# Side-chain swaps in a minibinder against FliG

A site that mixes hydrophobic and polar side chains poses a chemical problem: a binder must cover the greasy groups while compensating the polar ones for the water they lose. The target here, a flagellar motor switch protein FliG C-terminal domain-containing protein from Nitrospirota, presented such a mixture on a largely helical surface.

Target sequence: MEEPKILIGLDFSLASQEVIELMIEDASGPEIFDEIAKANQNRPEILKLLLESPNTPEEVRQFVSGFLNLPATHSSDVAKTEKPKEVRAETMLLKIQKLSVSERIHLAMRGGREIRSILLKDPNKEVMYSALENQKITESEIEILARNRSTPEEVLRRITKNREWMKSYAITLALVTNPKTPAGLAVGLISMLKTKDLTILESNKNLSEAVRSASKKLMHARKPH

Starting minibinder, 63 residues: SYSELFELAERLADEFYREGNEEGARLAAEAMREIYRGSPLEVIEEIFRKIGRAARRFRRRNR

Computed backbone of the complex, before any changes:
Amino acid sequence: MEEPKILIGLDFSLASQEVIELMIEDASGPEIFDEIAKANQNRPEILKLLLESPNTPEEVRQFVSGFLNLPATHSSDVAKTEKPKEVRAETMLLKIQKLSVSERIHLAMRGGREIRSILLKDPNKEVMYSALENQKITESEIEILARNRSTPEEVLRRITKNREWMKSYAITLALVTNPKTPAGLAVGLISMLKTKDLTILESNKNLSEAVRSASKKLMHARKPH
Amino acid sequence: SYSELFELAERLADEFYREGNEEGARLAAEAMREIYRGSPLEVIEEIFRKIGRAARRFRRRNR
């Protein structure tokens, strides 16, 4: 699958400083720094943020230093502030809560794992959907969401619409066994399950009668006469 | 250009959420995602046509 060439880095020229600071703090990979630097050559305050971050790759740091006509520095020369994980996550959440809806959508589309985990719980459904469509999201993250009984119904519905994720047996099984999955969707997925797993569904009193009954009927149909 | 369309979608998303136009806001967010994804211009233009209709419906209800 090809990356969209027209938009590589272009969205970062439009991003607020607050969005860029969060992206740098919880970067999804080293390429995002190069994109930020190249998109913001006319915004020296953004370029200086890159120099101040220990996360910025050396190649990007040298590019930005040269562009600003500053002496080269190494990431090891940058002072680091190490905070406990709990304080860092709380501070990040507070910063995200101050952002506009469009800023949070932007952050969801491009943010790293910690940002994604916050925004997957965002009260705005479009922010949450944008986090699900982040190109760096993993099948492991989706399986965890599908299993979690606290996952909003809307997230579960969105997962069922993704053809690639639905190729995963683990994700399919997680969705059917999640009581929050709408019963109609769960019933439609039951035919994809192995008979041994149908037995588990039939006995699970947390699942709707429609799901349990459909599981029992299918198990019966699969037995030889 | 795609950058101009993305900036427009961003402004519309924020404006629609501020004024309570949920349909408009949903469509503006959809536009942001499709533009980022590099979808064909025809797809993006159709979303903006839907946005125009959502804005007109909202104004009628809140006149």

All structures and binding outcomes here came from computation, and none from experiment. Each variant was ranked against the baseline, the best design up to that point.

## R to L at position 33

Swapping R to L at position 33 brought a large predicted loss. From the binder's second helix, R33 had formed salt bridges with target E126 and E133, hydrogen-bonded to S130 and the E126 backbone, and rested against M109. Leucine offered only hydrocarbon, and the variant had no reliable modelled pose.

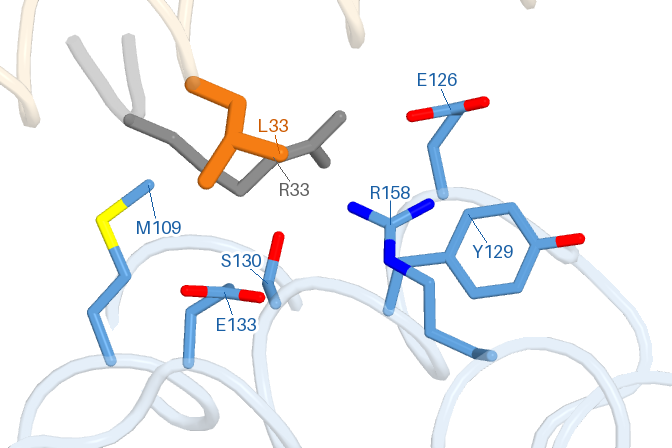
R to L at position 33, with the old side chain gray, the new one orange and target residues, including E126, S130 and E133, blue. These views use one predicted model apiece and draw its polar contacts as dashes; the description keeps to bonds found in a majority of the models.

## R to T at position 33

Predicted affinity decreased sharply with R to T at position 33. No dependable complex emerged. Threonine could form hydrogen bonds, but it was uncharged and probably too short to span the target glutamates as arginine had.

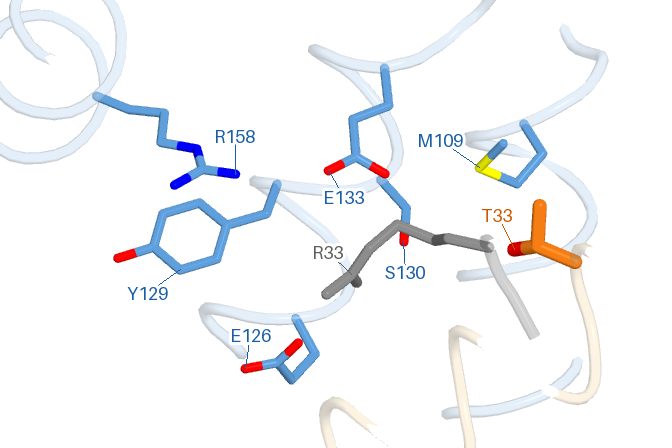
R to T at position 33, near target M109, E126 and E133.

## R to H at position 26 and R to L at position 33

Combining R to H at position 26 with R to L at position 33 was expected to hurt greatly. Binder R26, also on the second helix, had lain against target E126. The pose was now uncertain, and since the leucine alone had caused a large loss, the histidine's effect could not be judged.

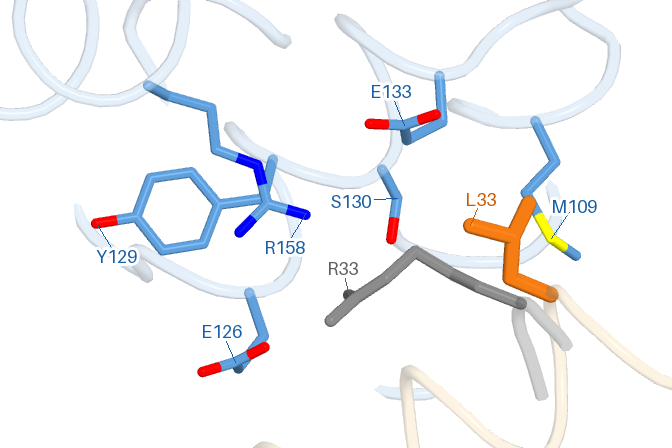
R to L at position 33, near target E126, S130 and E133.

## D to K at position 14

A large predicted loss followed D to K at position 14. On the binder's first helix, D14 had hydrogen-bonded to target S100 and S102 and to the backbone of V101 and S102, where a loop entered a helix. Aspartate suits the exposed backbone NH groups at a helix start. Lysine could not accept their hydrogen bonds, which may explain why the binder found no convincing placement.

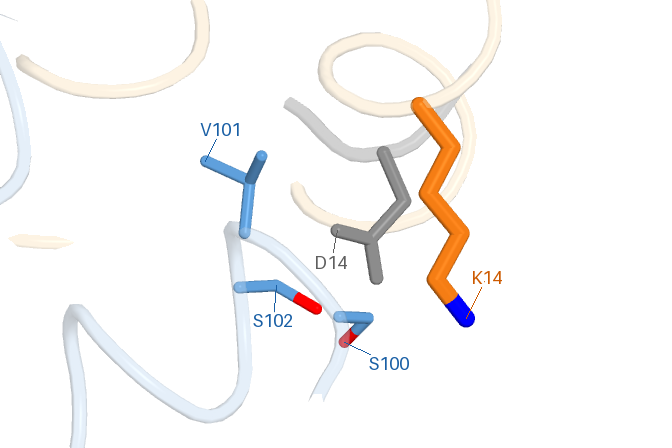
D to K at position 14, beside target S100, V101 and S102.

## R to N at position 26 and A to K at position 29

With R to N at position 26 and A to K at position 29, predicted affinity decreased steeply. Both original second-helix residues had touched target E126, and the variant's pose was unresolved. Although lysine might attract that glutamate, it may not have fitted the alanine's space. Losing the arginine could also have mattered.

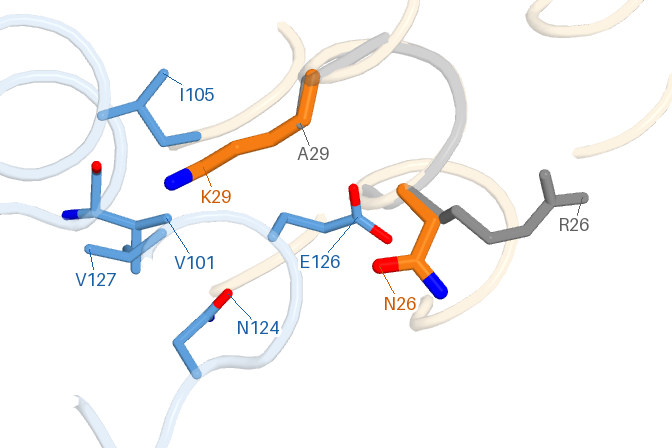
R to N at position 26 and A to K at position 29, overlaid on the earlier pose near target I105, N124 and E126.

## Y to E at position 36

Changing Y to E at position 36 was expected to hurt severely. This second-helix tyrosine had covered target M109 and R110 and hydrogen-bonded to the latter. Despite a charge complementary to R110, glutamate gave no trustworthy pose, suggesting that the ring's broad surface mattered more.

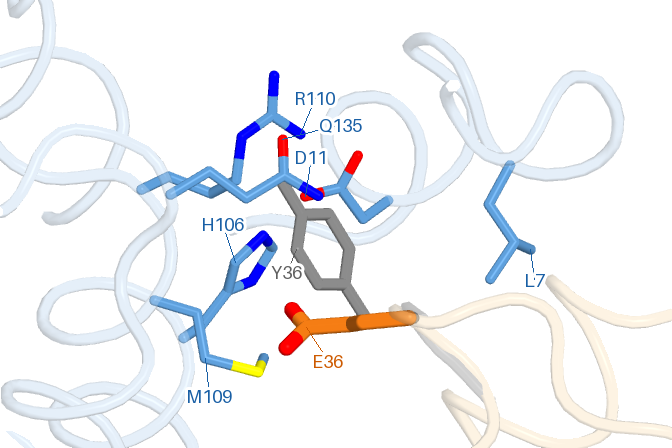
Y to E at position 36, overlaid on the earlier pose near target H106, M109 and R110.

## Y to A at position 17 and R to M at position 37

Together, Y to A at position 17 and R to M at position 37 gave a predicted loss. Alanine, on the first helix, kept the tyrosine's contact with target V101. Methionine, on the second, gave up a salt bridge to target E133 and only grazed Q135. The binder shifted, and its F6 left target D11. Either the smaller side chain or the missing charge could have been responsible.

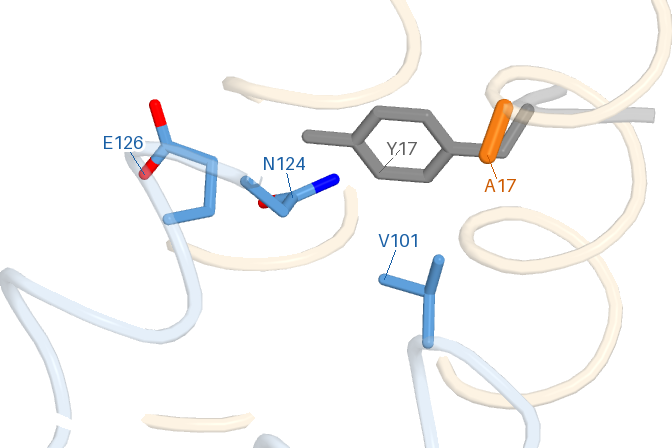
Y to A at position 17, near target V101, N124 and E126.

## D to N at position 14 and M to N at position 32

The predicted loss was large for D to N at position 14 with M to N at position 32. Binder M32 had reached from the second helix to target S102 and I105, close to the site held by binder D14. The swaps removed both a hydrophobic side chain and a negative charge, but their effects were not separated, and the new contacts could not be modelled reliably.

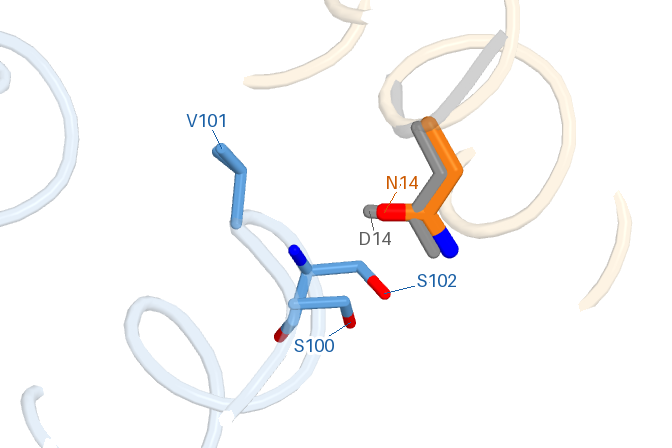
D to N at position 14, overlaid on the earlier pose beside target S100, V101 and S102.

## A to S at position 29

Predicted affinity decreased with A to S at position 29. Alanine had sat against target E126, where an added hydroxyl may have been awkward to bury, although the uncertain pose left the cause open. The starting design remained the baseline.

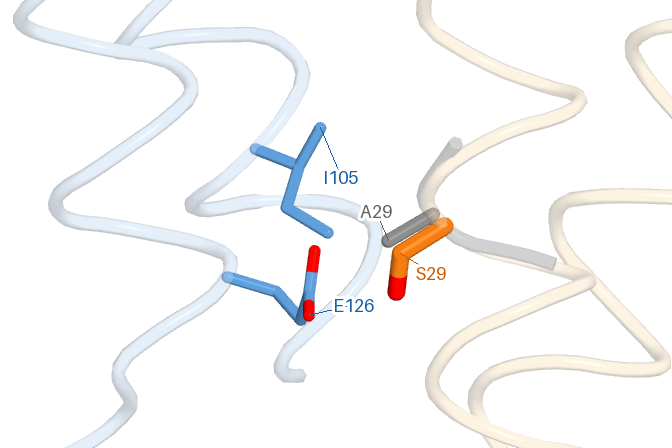
A to S at position 29, near target I105 and E126.

## Y to N at position 17 and I to E at position 35

Together, Y to N at position 17 and I to E at position 35 gave a large predicted gain. Asparagine preserved the contact with target V101 and added a hydrogen bond to N124, in a target loop. Position 35, on the second helix, merely brushed target L7 before and after. Elsewhere, binder Y36 settled against target H106 and hydrogen-bonded to it in place of R110, while binder D14 lost its bond to target S100.

The pairing of asparagine amides offered a plausible explanation, but neither swap was tested alone. Both were carried into the new baseline.

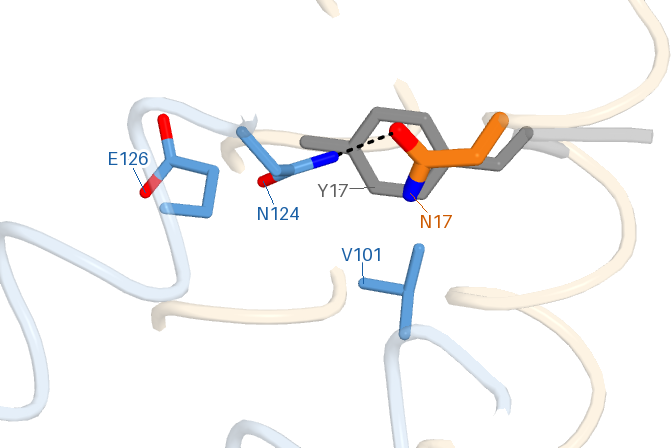
Y to N at position 17, near target V101, N124 and E126.

## R to L at position 33, revisited

On this baseline, R to L at position 33 was again expected to hurt greatly. The arginine had still bridged target E126 and E133, and without it no clear binding arrangement was found. The swaps at positions 17 and 35 apparently could not compensate.

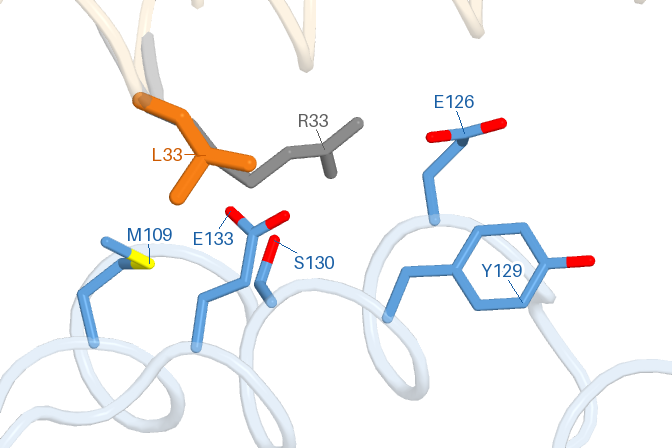
R to L at position 33, overlaid on the earlier pose near target E126, S130 and E133.

## D to N at position 14 and R to W at position 26

Pairing D to N at position 14 with R to W at position 26 produced a large predicted loss. The binder could not be placed with confidence. Neutral asparagine may have held the backbone of target V101 and S102 less well, or tryptophan may have crowded target E126.

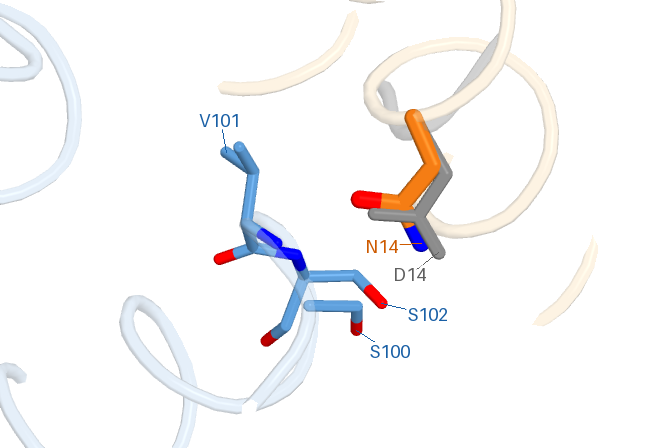
D to N at position 14, superimposed on the earlier pose with target S100, V101 and S102.

## E to M at position 10

Predicted affinity increased with E to M at position 10. This first-helix glutamate had touched target S102 and H106 and hydrogen-bonded to the histidine, whereas methionine kept only the S102 contact. Binder D14 regained its bond to target S100, and binder Y36 recovered its bond to target R110 while leaving H106 and D11. Methionine may have been easier to bury than a carboxylate, or may have let its neighbours sit better. This variant became the baseline.

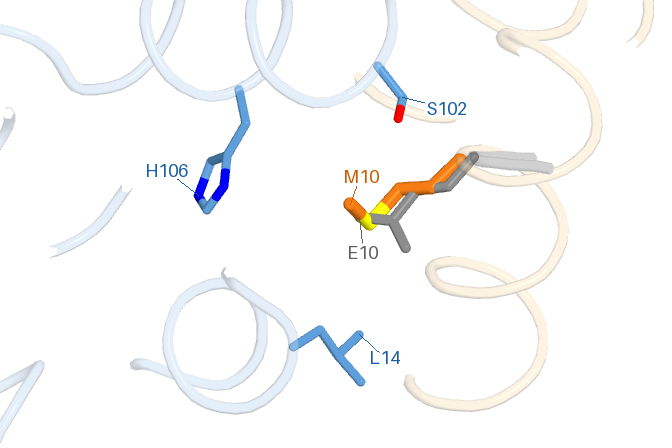
E to M at position 10, near target L14, S102 and H106.

## S to F at position 3

Swapping S to F at position 3 left predicted affinity essentially unchanged. Early in the first helix, serine had only skimmed target L10 and L14. Phenylalanine lay against that L14, but binder Y2 lost contact with target L7, perhaps cancelling the benefit. The swap was not kept.

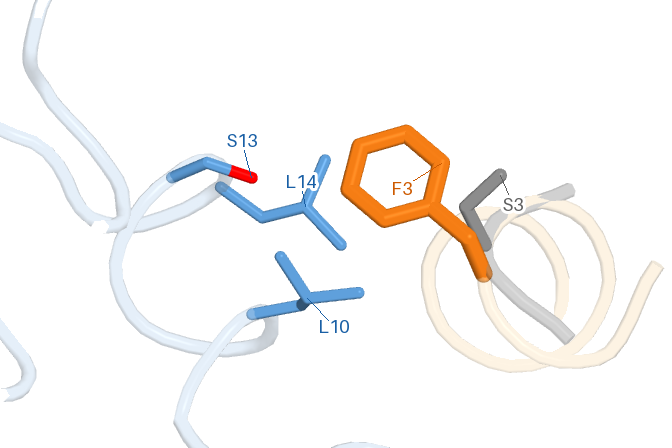
S to F at position 3, near target L10, S13 and L14.

## M to Q at position 10 and R to V at position 37

The combination of M to Q at position 10 and R to V at position 37 was expected to hurt. Glutamine still touched target S102, but valine made no lasting contact, and binder Y36 lost its hydrogen bond to target R110. The missing salt bridge to target E133 was a likely contributor, though the more polar position 10 could have shared the cost.

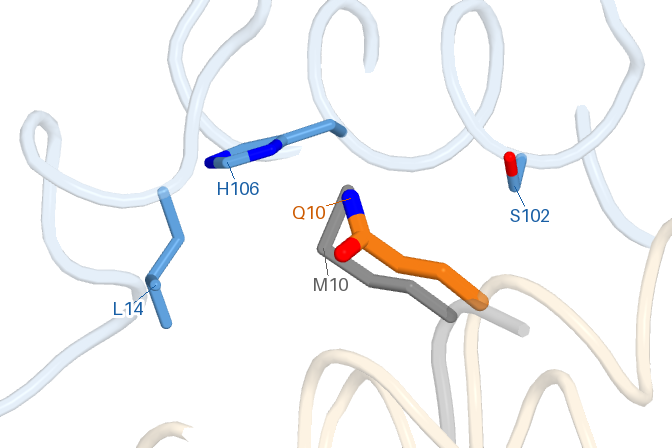
M to Q at position 10, near target L14, S102 and H106.

## M to H at position 10 and M to D at position 32

Predicted affinity decreased greatly with M to H at position 10 and M to D at position 32. Both methionines had touched target S102, and binder M32 had also nestled against target I105 and M109. A charge beside those hydrophobic groups was probably costly, but the pose was unreliable and the histidine's share unknown. The baseline stood.

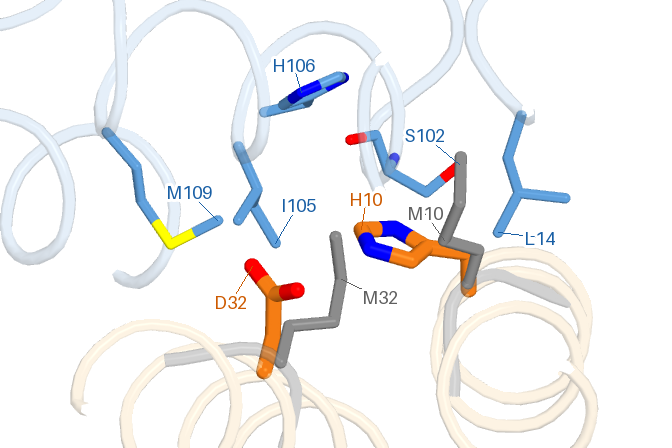
M to H at position 10 and M to D at position 32, overlaid on the earlier pose near target S102, I105 and M109.

## The resulting design and the target's preferences

The highest-ranked design carried E to M at position 10, Y to N at position 17 and I to E at position 35, for a large predicted gain over the start and a confidently modelled interface.

Final sequence: SYSELFELAMRLADEFNREGNEEGARLAAEAMREEYRGSPLEVIEEIFRKIGRAARRFRRRNR

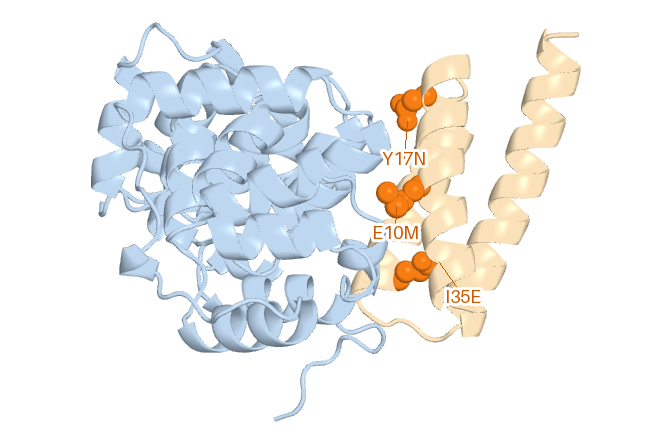
The final complex, with the target pale blue, the binder pale orange and side chains that differ from the start as orange spheres.

On the binder's first helix, the predictions favored aspartate at 14 to hydrogen-bond with target S100 through S102, and methionine at 10 beside S102. They also favored asparagine at 17 facing target N124, tested only alongside glutamate at 35. On the second helix, they favored a long, positive arginine at 33 between target E126 and E133, a small alanine at 29, and an aromatic tyrosine at 36 over target M109 and R110. Support for hydrophobic methionine at 32 and for arginines at 26 and 37 came only from paired swaps.

The predictions argued against shorter, neutral residues at 33, charge reversal at 14, larger polar residues at 29 and an acid at 36. Less directly, they discouraged neutralizing 14 or 37 and making 32 polar.